# Side-chain swaps in a nanobody against a polyketide cyclase/dehydrase

The target is a polyketide cyclase/dehydrase from Actinomycetes: MGLTWGTVRRSAVVCGPRGADEVWDRYVRPRRWPEWSPQIRSVDYPAGVLGAGGAGAVRGPLGVRVRFRVVDVDPAGPVRSWSWVVSAAGLRLGLRHTVEAAGTGTRTGLTIEGPAPAVLGYLPIARLALRRLVR

The starting nanobody, numbered sequentially along its chain, is: EVQLVESGGGVVQPGGSLRLSCAASGFTFNDYADYWYRQAAGIERELIATIGITGSTEYVDSVKGRFTISRDNSENTMYLQMNSLRAEDTGLYYCARRAVIGQIGEYWGQGTLVTVSS

Predicted structure:
Amino acid sequence: MGLTWGTVRRSAVVCGPRGADEVWDRYVRPRRWPEWSPQIRSVDYPAGVLGAGGAGAVRGPLGVRVRFRVVDVDPAGPVRSWSWVVSAAGLRLGLRHTVEAAGTGTRTGLTIEGPAPAVLGYLPIARLALRRLVR
Amino acid sequence: EVQLVESGGGVVQPGGSLRLSCAASGFTFNDYADYWYRQAAGIERELIATIGITGSTEYVDSVKGRFTISRDNSENTMYLQMNSLRAEDTGLYYCARRAVIGQIGEYWGQGTLVTVSS
């Protein structure tokens, strides 16, 4: 058949001064993603706010188009979370985000799972985006 | 190897109730979102209810207050309680499961038929 890459899981936590409600809004409104994600030029998504089961695509530099499916969105409680699967070139990454208040600022977490090259290659980009998200 | 199997469909009069079940097997972890979709003849499959990884629920407006999704992780089963059924609820009901950690992917049952008629 073919060779398969090993699956890895990595997590990151980033804190910053931006309030948790604003950080959450920037997460769950895909049209806001280019404001804080330098790898994202635009997003095709049929609704203003993420919902479970929703599907869309992210457009990046050099015409790269990455499809995604929202798995769940939990806006309630002291820790808010949402999860999605992104797909490109036959590879899938699973991502789970958390948001909670840290004083007047925010602590946001990300867990990524998928093929090792995709996870390890993307993680530094994701950390940069998360720093921009919370500042 | 991984499998979702729906049951509980049938024929019911308007105003009646049914409980659908979706038995899951072959999954090795517990972090799933689970879904019910329905498909009426000639219409695209519609997402109607979701229970998220954390247990949060969402419903399409046409079923809010009438349908309840739930999940029993110890039995590897999710449910859809359907009350106050209407003729427009007739269709094939599919369960689906998505995972972002562990067995990343999207999994579907084969569907169970619900018919609401006088």

All structures and binding effects here are model predictions, and experiments might show something different.

## Ile101→Phe

Q: What happens when Ile101, in the binder's CDR3 loop, becomes phenylalanine?

A: The modelled interface improves. Isoleucine rests only against the target's Arg9, whereas phenylalanine also reaches Gly94, Leu95, Arg96, Thr111 and Glu113. A broad, flat ring probably suits this stretch of strands, where glycine leaves room. Nearby, binder Ile104 gains a backbone hydrogen bond to target Arg92, while binder Val100 loses touch with target Val85. This variant becomes the template, the design on which further swaps are made.

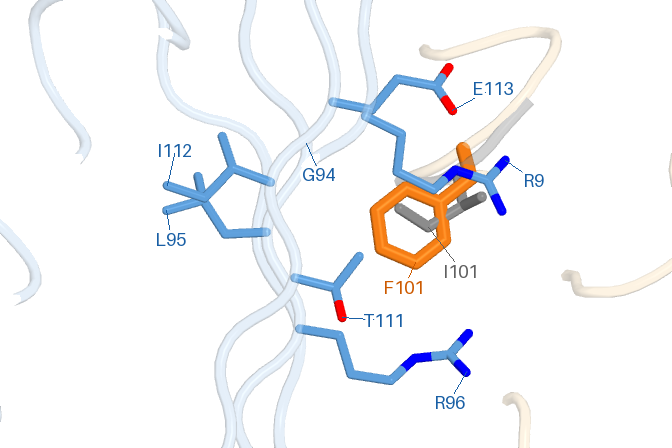
Ile101→Phe, with the old side chain gray, the new one orange, and target residues including Arg9, Arg96 and Glu113 blue. These views use one predicted model apiece and draw its polar contacts as dashes; the text goes by what most predictions agree on, which may be fewer bonds.

## Ile104→Arg

Q: How does arginine fare in place of Ile104 in CDR3?

A: The modelled interaction gets much weaker. Isoleucine lies against the target's Val85, Arg92 and Glu113, but arginine finds no lasting contact, and the backbone hydrogen bond disappears. The binder shifts, and its Glu106 loses a salt bridge to target Arg69. A positive charge beside target Arg92 is plausibly a poor substitute for hydrophobic packing.

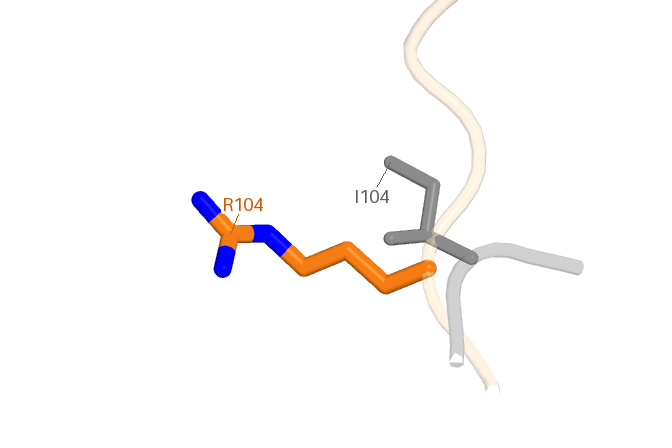
Ile104→Arg, with the old binder superimposed on the new pose.

## Arg98→Glu

Q: What does reversing the charge at CDR3 position 98 do?

A: The swap is predicted to be damaging. Arginine touches the target's Arg69 and Val71, putting two positive charges close together. Glutamate keeps both contacts, adds target Val85 and forms a salt bridge with Arg69, so the contacts alone do not explain the result. One possibility is that burying a carboxylate beside valines costs more than the bridge repays.

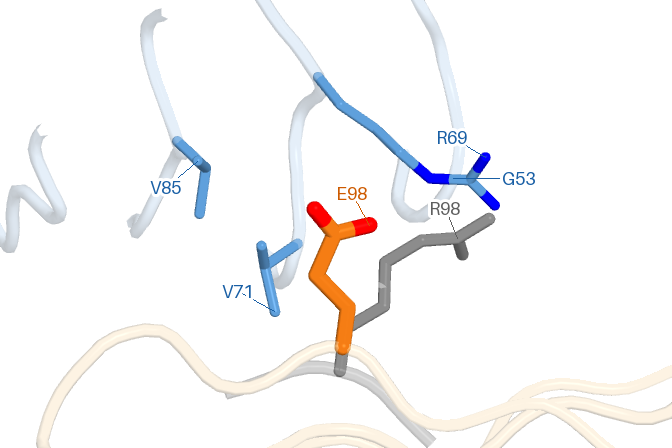
Arg98→Glu beside target Gly53, Arg69, Val71 and Val85.

## Gly52→Ala + Thr54→Val + Phe101→Leu + Gly102→Asn

Q: What comes of pairing these CDR2 and CDR3 swaps?

A: The modelled interface deteriorates sharply, and the binder can no longer be placed reliably. In the template, binder Gly52 grazes target Asp72, binder Thr54 hydrogen-bonds to target Asp74, and the backbone of binder Gly102 bonds to target Glu113. Valine lacks threonine's hydroxyl and leucine lacks the broad ring of Phe101. Either loss could matter, but no single swap can be blamed.

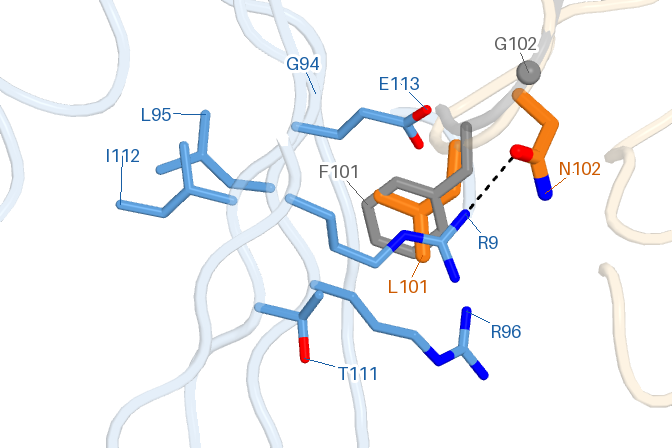
Phe101→Leu + Gly102→Asn near target Arg9, Arg96 and Glu113.

## Tyr35→Arg + Ser56→Met + Phe101→His + Ile104→His

Q: How does the binder respond to swaps across all three CDR loops?

A: Together they are predicted to be severely damaging, leaving no dependable pose to inspect. The variant replaces binder Tyr35, which hydrogen-bonds to the backbone of target Val71, and Ser56, which touches target Asp74. It also puts polar histidines at two hydrophobic packing positions. Disturbing so many footholds may be too much, though their effects cannot be separated.

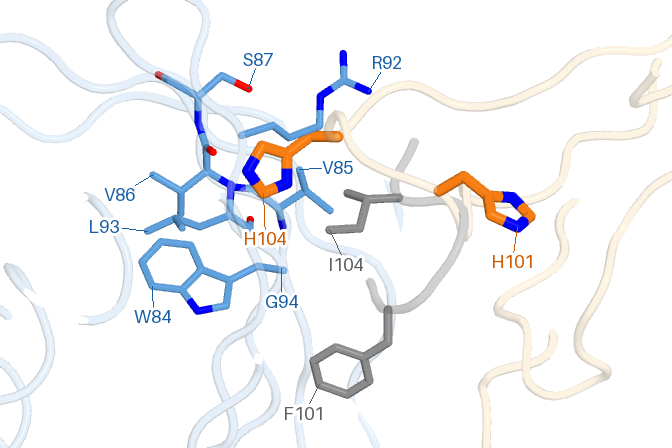
Phe101→His + Ile104→His, overlaid on the template's pose, near target Val85, Arg92 and Gly94.

## Thr50→Ile

Q: Does it matter if Thr50 in CDR2 becomes isoleucine?

A: The modelled interface is essentially unchanged. Both branched side chains sit against the target's Ala52, suggesting that this small contact neither needs the hydroxyl nor profits from extra carbon. The template keeps threonine.

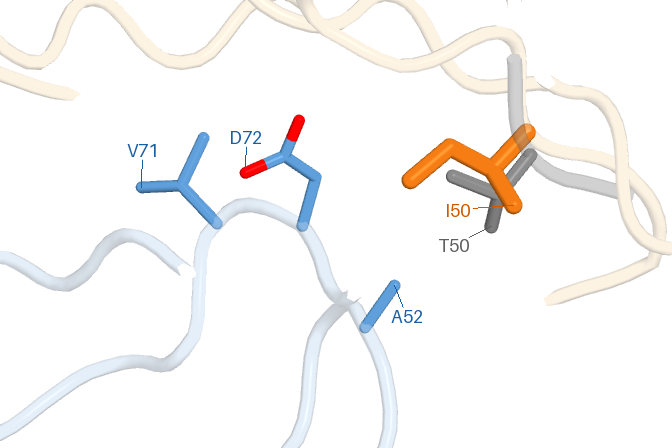
Thr50→Ile beside target Ala52, Val71 and Asp72.

## Asp31→Trp

Q: What is the effect of tryptophan at position 31 in CDR1?

A: The modelled interaction becomes far weaker, and the binder's placement turns uncertain. Aspartate has no consistent target contact here, so no lost interaction accounts for this. The bulky ring might crowd the interface or disturb its own loop.

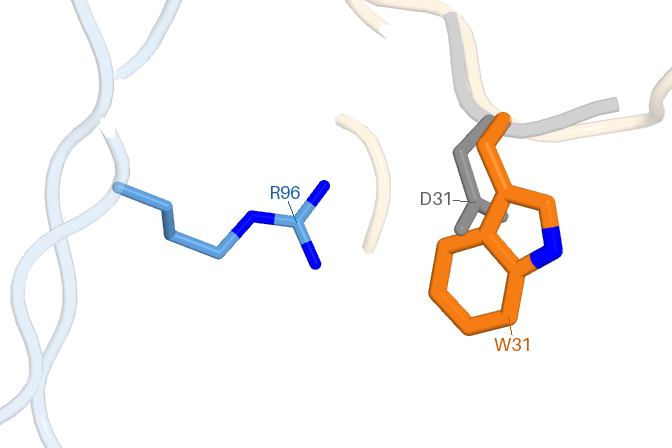
Asp31→Trp, overlaid on the template's pose, near target Arg96.

## Ser56→Arg

Q: What about arginine in place of Ser56 in CDR2?

A: This swap is predicted to be advantageous. Serine touches only the target's Asp74, while the longer arginine also reaches Pro75 in the adjoining loop. Positive charge near that aspartate may help, although no salt bridge appears. Elsewhere, binder Ile104 picks up a contact with target Gly94. Arg56 joins Phe101 in the template.

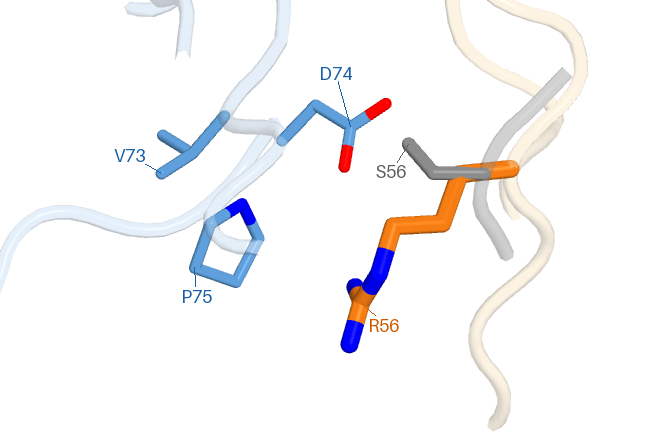
Ser56→Arg beside target Val73, Asp74 and Pro75.

## Thr54→Lys

Q: How does lysine compare with threonine at CDR2 position 54?

A: The modelled interaction stays about as strong. A hydrogen bond and packing with the target's Asp74 give way to a salt bridge. Binder Asp31 also forms a bridge to target Arg96, and binder Tyr35 and Val100 gain contacts. However, binder Ile53 and Arg56 part from target Arg96 and Asp74, respectively. The gains and losses seem to cancel, and the template is unchanged.

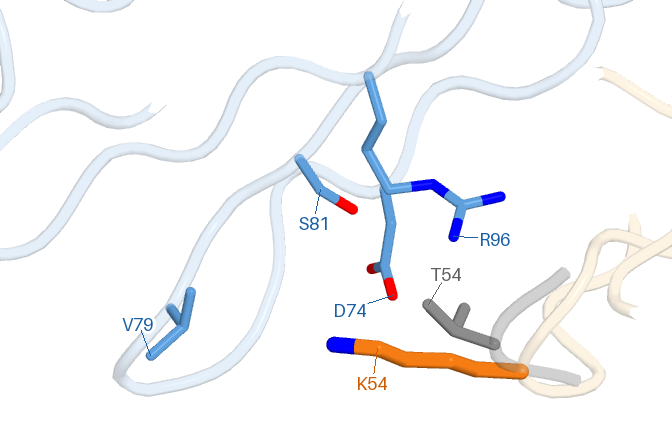
Thr54→Lys near target Asp74, Ser81 and Arg96.

## Phe29→Thr + Thr54→Lys + Arg98→Phe + Val100→Tyr

Q: What if that lysine comes with threonine at 29 in CDR1, plus phenylalanine at 98 and tyrosine at 100 in CDR3?

A: The modelled interface improves, and all four swaps enter the template. Binder Phe98 covers the target's Gly53, Arg69 and Val71 without arginine's like-charge repulsion. Binder Tyr100 keeps target Val71 and Ser83 but trades Gly94 and Leu95 for Arg96. Binder Lys54 again pairs with target Asp74, while position 29 gives up a glancing contact with target Arg9.

Around them, binder Tyr35 settles against target Ala52 and Gly53, and the binder's framework Tyr37 hydrogen-bonds to that glycine's backbone. Binder Ile53 and Arg56 lose the same contacts as with lysine alone. Since that swap was neutral by itself, the new rings are plausible contributors, but neither is isolated here.

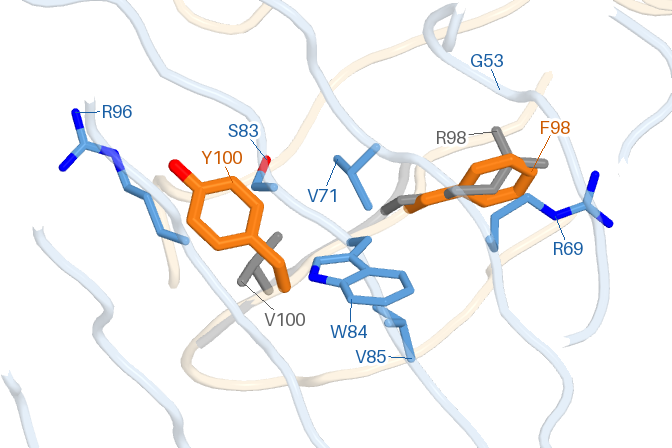
Arg98→Phe + Val100→Tyr near target Arg69, Val71, Ser83 and Arg96.

## Gly105→Asn

Q: What does asparagine do in place of Gly105 in CDR3?

A: It is predicted to be tolerated, with no clear gain. Glycine only brushes the target's Arg92, whereas asparagine leans on it and forms a hydrogen bond. That bond may merely replace one with water. Glycine stays.

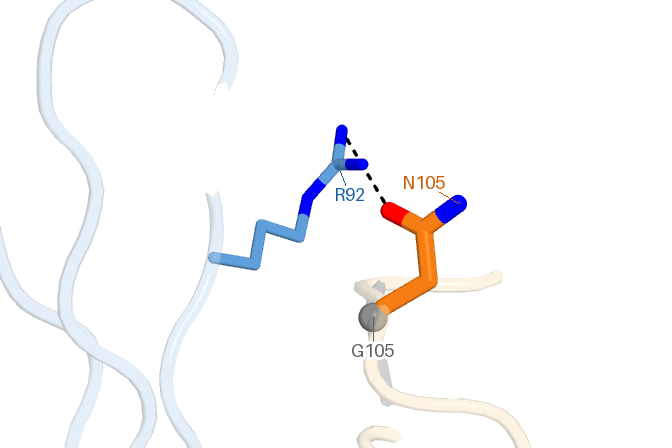
Gly105→Asn beside target Arg92.

## Gly52→Lys

Q: How does CDR2 take a long lysine at position 52?

A: The modelled interface holds level. Where glycine hardly meets the target's Asp72, lysine lies against it and hydrogen-bonds to the backbone of target Val73. Meanwhile, binder Thr50 loses target Ala52 and binder Arg56 loses target Pro75, which may offset the benefit. The swap is not kept.

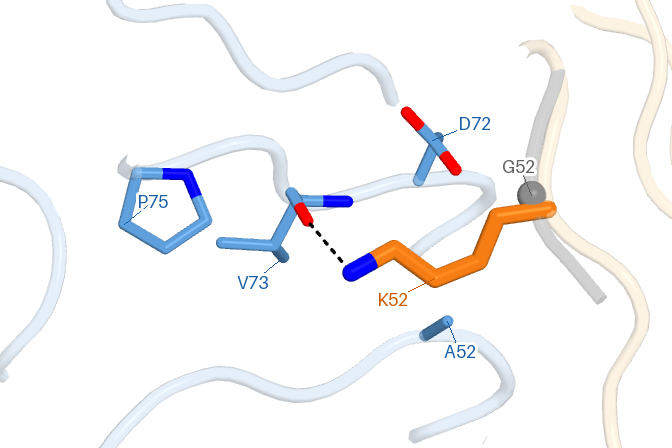
Gly52→Lys among target Ala52, Asp72, Val73 and Pro75.

## Tyr100→Ser

Q: What follows from shrinking Tyr100 in CDR3 to serine?

A: The modelled interaction hardly changes. Tyrosine's packing against the target's Val71, Ser83 and Arg96 is replaced by contact with Gly94 and a hydrogen bond to the Trp84 backbone. Binder Asp31 gains a salt bridge to target Arg96, while binder Phe101 and Ile104 shed some packing. A ring appears optional here, though the template retains it.

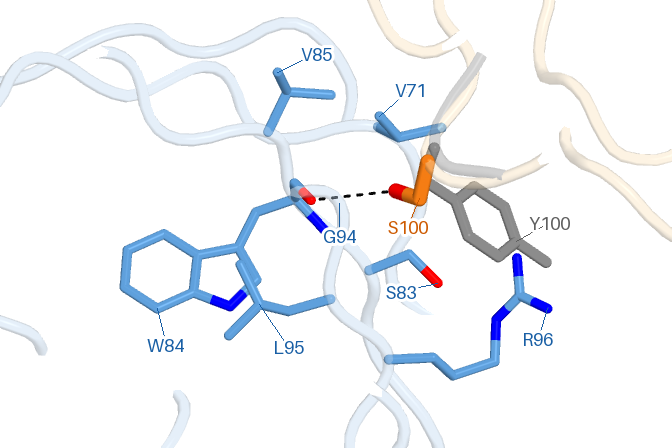
Tyr100→Ser near target Val71, Ser83, Trp84 and Gly94.

## Gly102→His

Q: What happens with histidine at CDR3 position 102?

A: The swap is predicted to be tolerated but brings no advantage. The backbone hydrogen bond to the target's Glu113 survives, and histidine adds a bond to target Arg9. This extra polar contact apparently contributes little, and glycine remains.

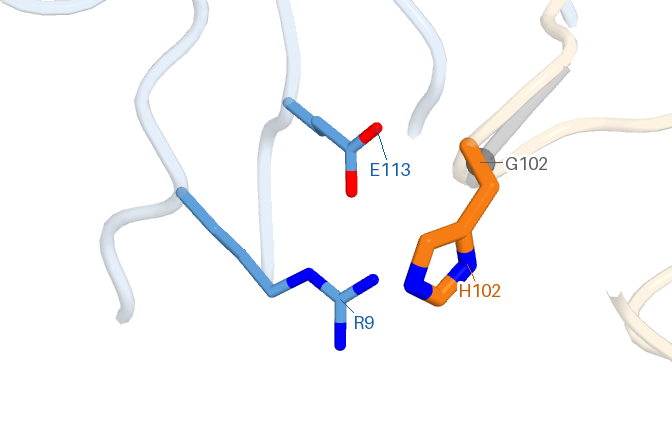
Gly102→His beside target Arg9 and Glu113.

## Phe98→Tyr

Q: Does adding a hydroxyl to the ring at CDR3 position 98 make a difference?

A: The modelled interface comes out about the same. Both rings cover the target's Gly53, Arg69 and Val71, although binder Tyr37 loses its hydrogen bond to that glycine. The shared aromatic surface probably matters most. The template keeps phenylalanine.

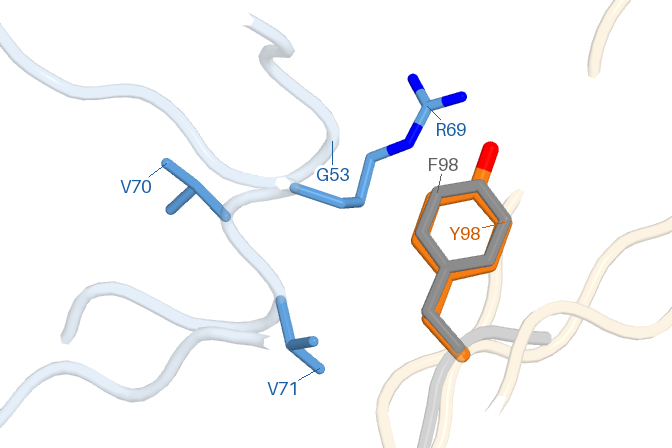
Phe98→Tyr beside target Gly53, Arg69 and Val71.

## Tyr35→Phe + Phe98→Ile + Tyr100→Glu + Ile104→Met

Q: How does this mix of CDR1 and CDR3 swaps compare with the template?

A: The modelled interaction gets weaker, so the template stands. Lacking a hydroxyl, binder Phe35 loses the hydrogen bond to the backbone of target Val71, and its packing there goes too. Binder Ile98 no longer reaches target Gly53. Binder Glu100 hydrogen-bonds to target Ser83 and bridges to Arg96 but leaves Val71, while binder Met104 preserves isoleucine's contacts. Thinner coverage of target Val71 and Gly53 may be responsible, though no swap is tested alone.

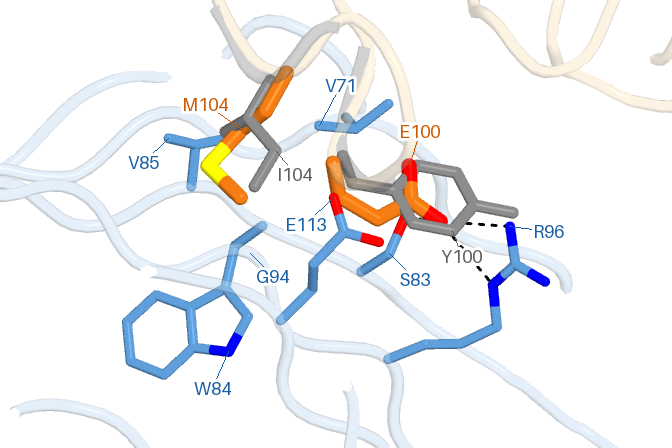
Tyr100→Glu + Ile104→Met near target Ser83, Val85, Arg96 and Glu113.

## The resulting design

The best design carries Phe29→Thr + Thr54→Lys + Ser56→Arg + Arg98→Phe + Val100→Tyr + Ile101→Phe. Its modelled interface is greatly improved over the start and is predicted with confidence.

Its sequence is: EVQLVESGGGVVQPGGSLRLSCAASGFTTNDYADYWYRQAAGIERELIATIGIKGRTEYVDSVKGRFTISRDNSENTMYLQMNSLRAEDTGLYYCARFAYFGQIGEYWGQGTLVTVSS

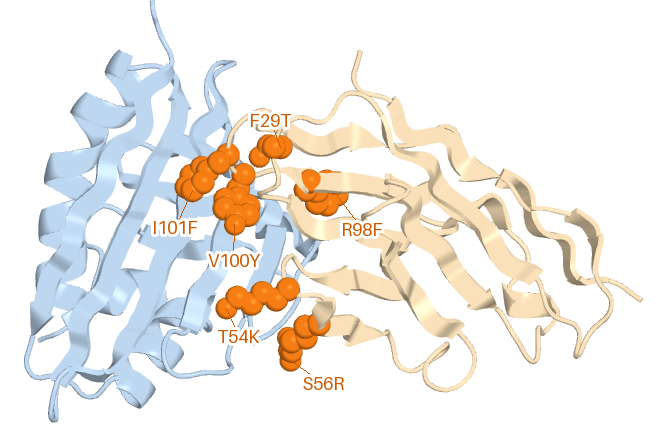
The whole complex, with the target pale blue, the binder pale orange and side chains that differ from the start as orange spheres.

## What this target wants from a binder

The predictions favor hydrophobic CDR3 side chains laid across the target's strands. The clearest case is phenylalanine at binder position 101, spanning target Arg9 to Glu113, alongside isoleucine at 104 against target Val85 and Arg92. At binder position 98, either phenylalanine or tyrosine suits the patch around target Arg69 and Val71. Position 100 is more flexible, accepting tyrosine or serine.

Around this core, the favored binder uses Tyr35 and Tyr37 to hydrogen-bond to the target's backbone, though the latter bond appears dispensable. Its Gly102 backbone bonds to target Glu113, and its Glu106 pairs with target Arg69. In CDR2, arginine is preferred to serine at 56, beside target Pro75, while either threonine or lysine at 54 engages target Asp74.

The predictions argue against arginine at binder position 104, glutamate at 98 and tryptophan at 31, and suggest caution with combinations that replace Tyr35 or Phe101. Extra hydrogen bonds from positions 52, 102 and 105 bring no clear predicted gain, so a new polar contact is not enough reason to keep a swap.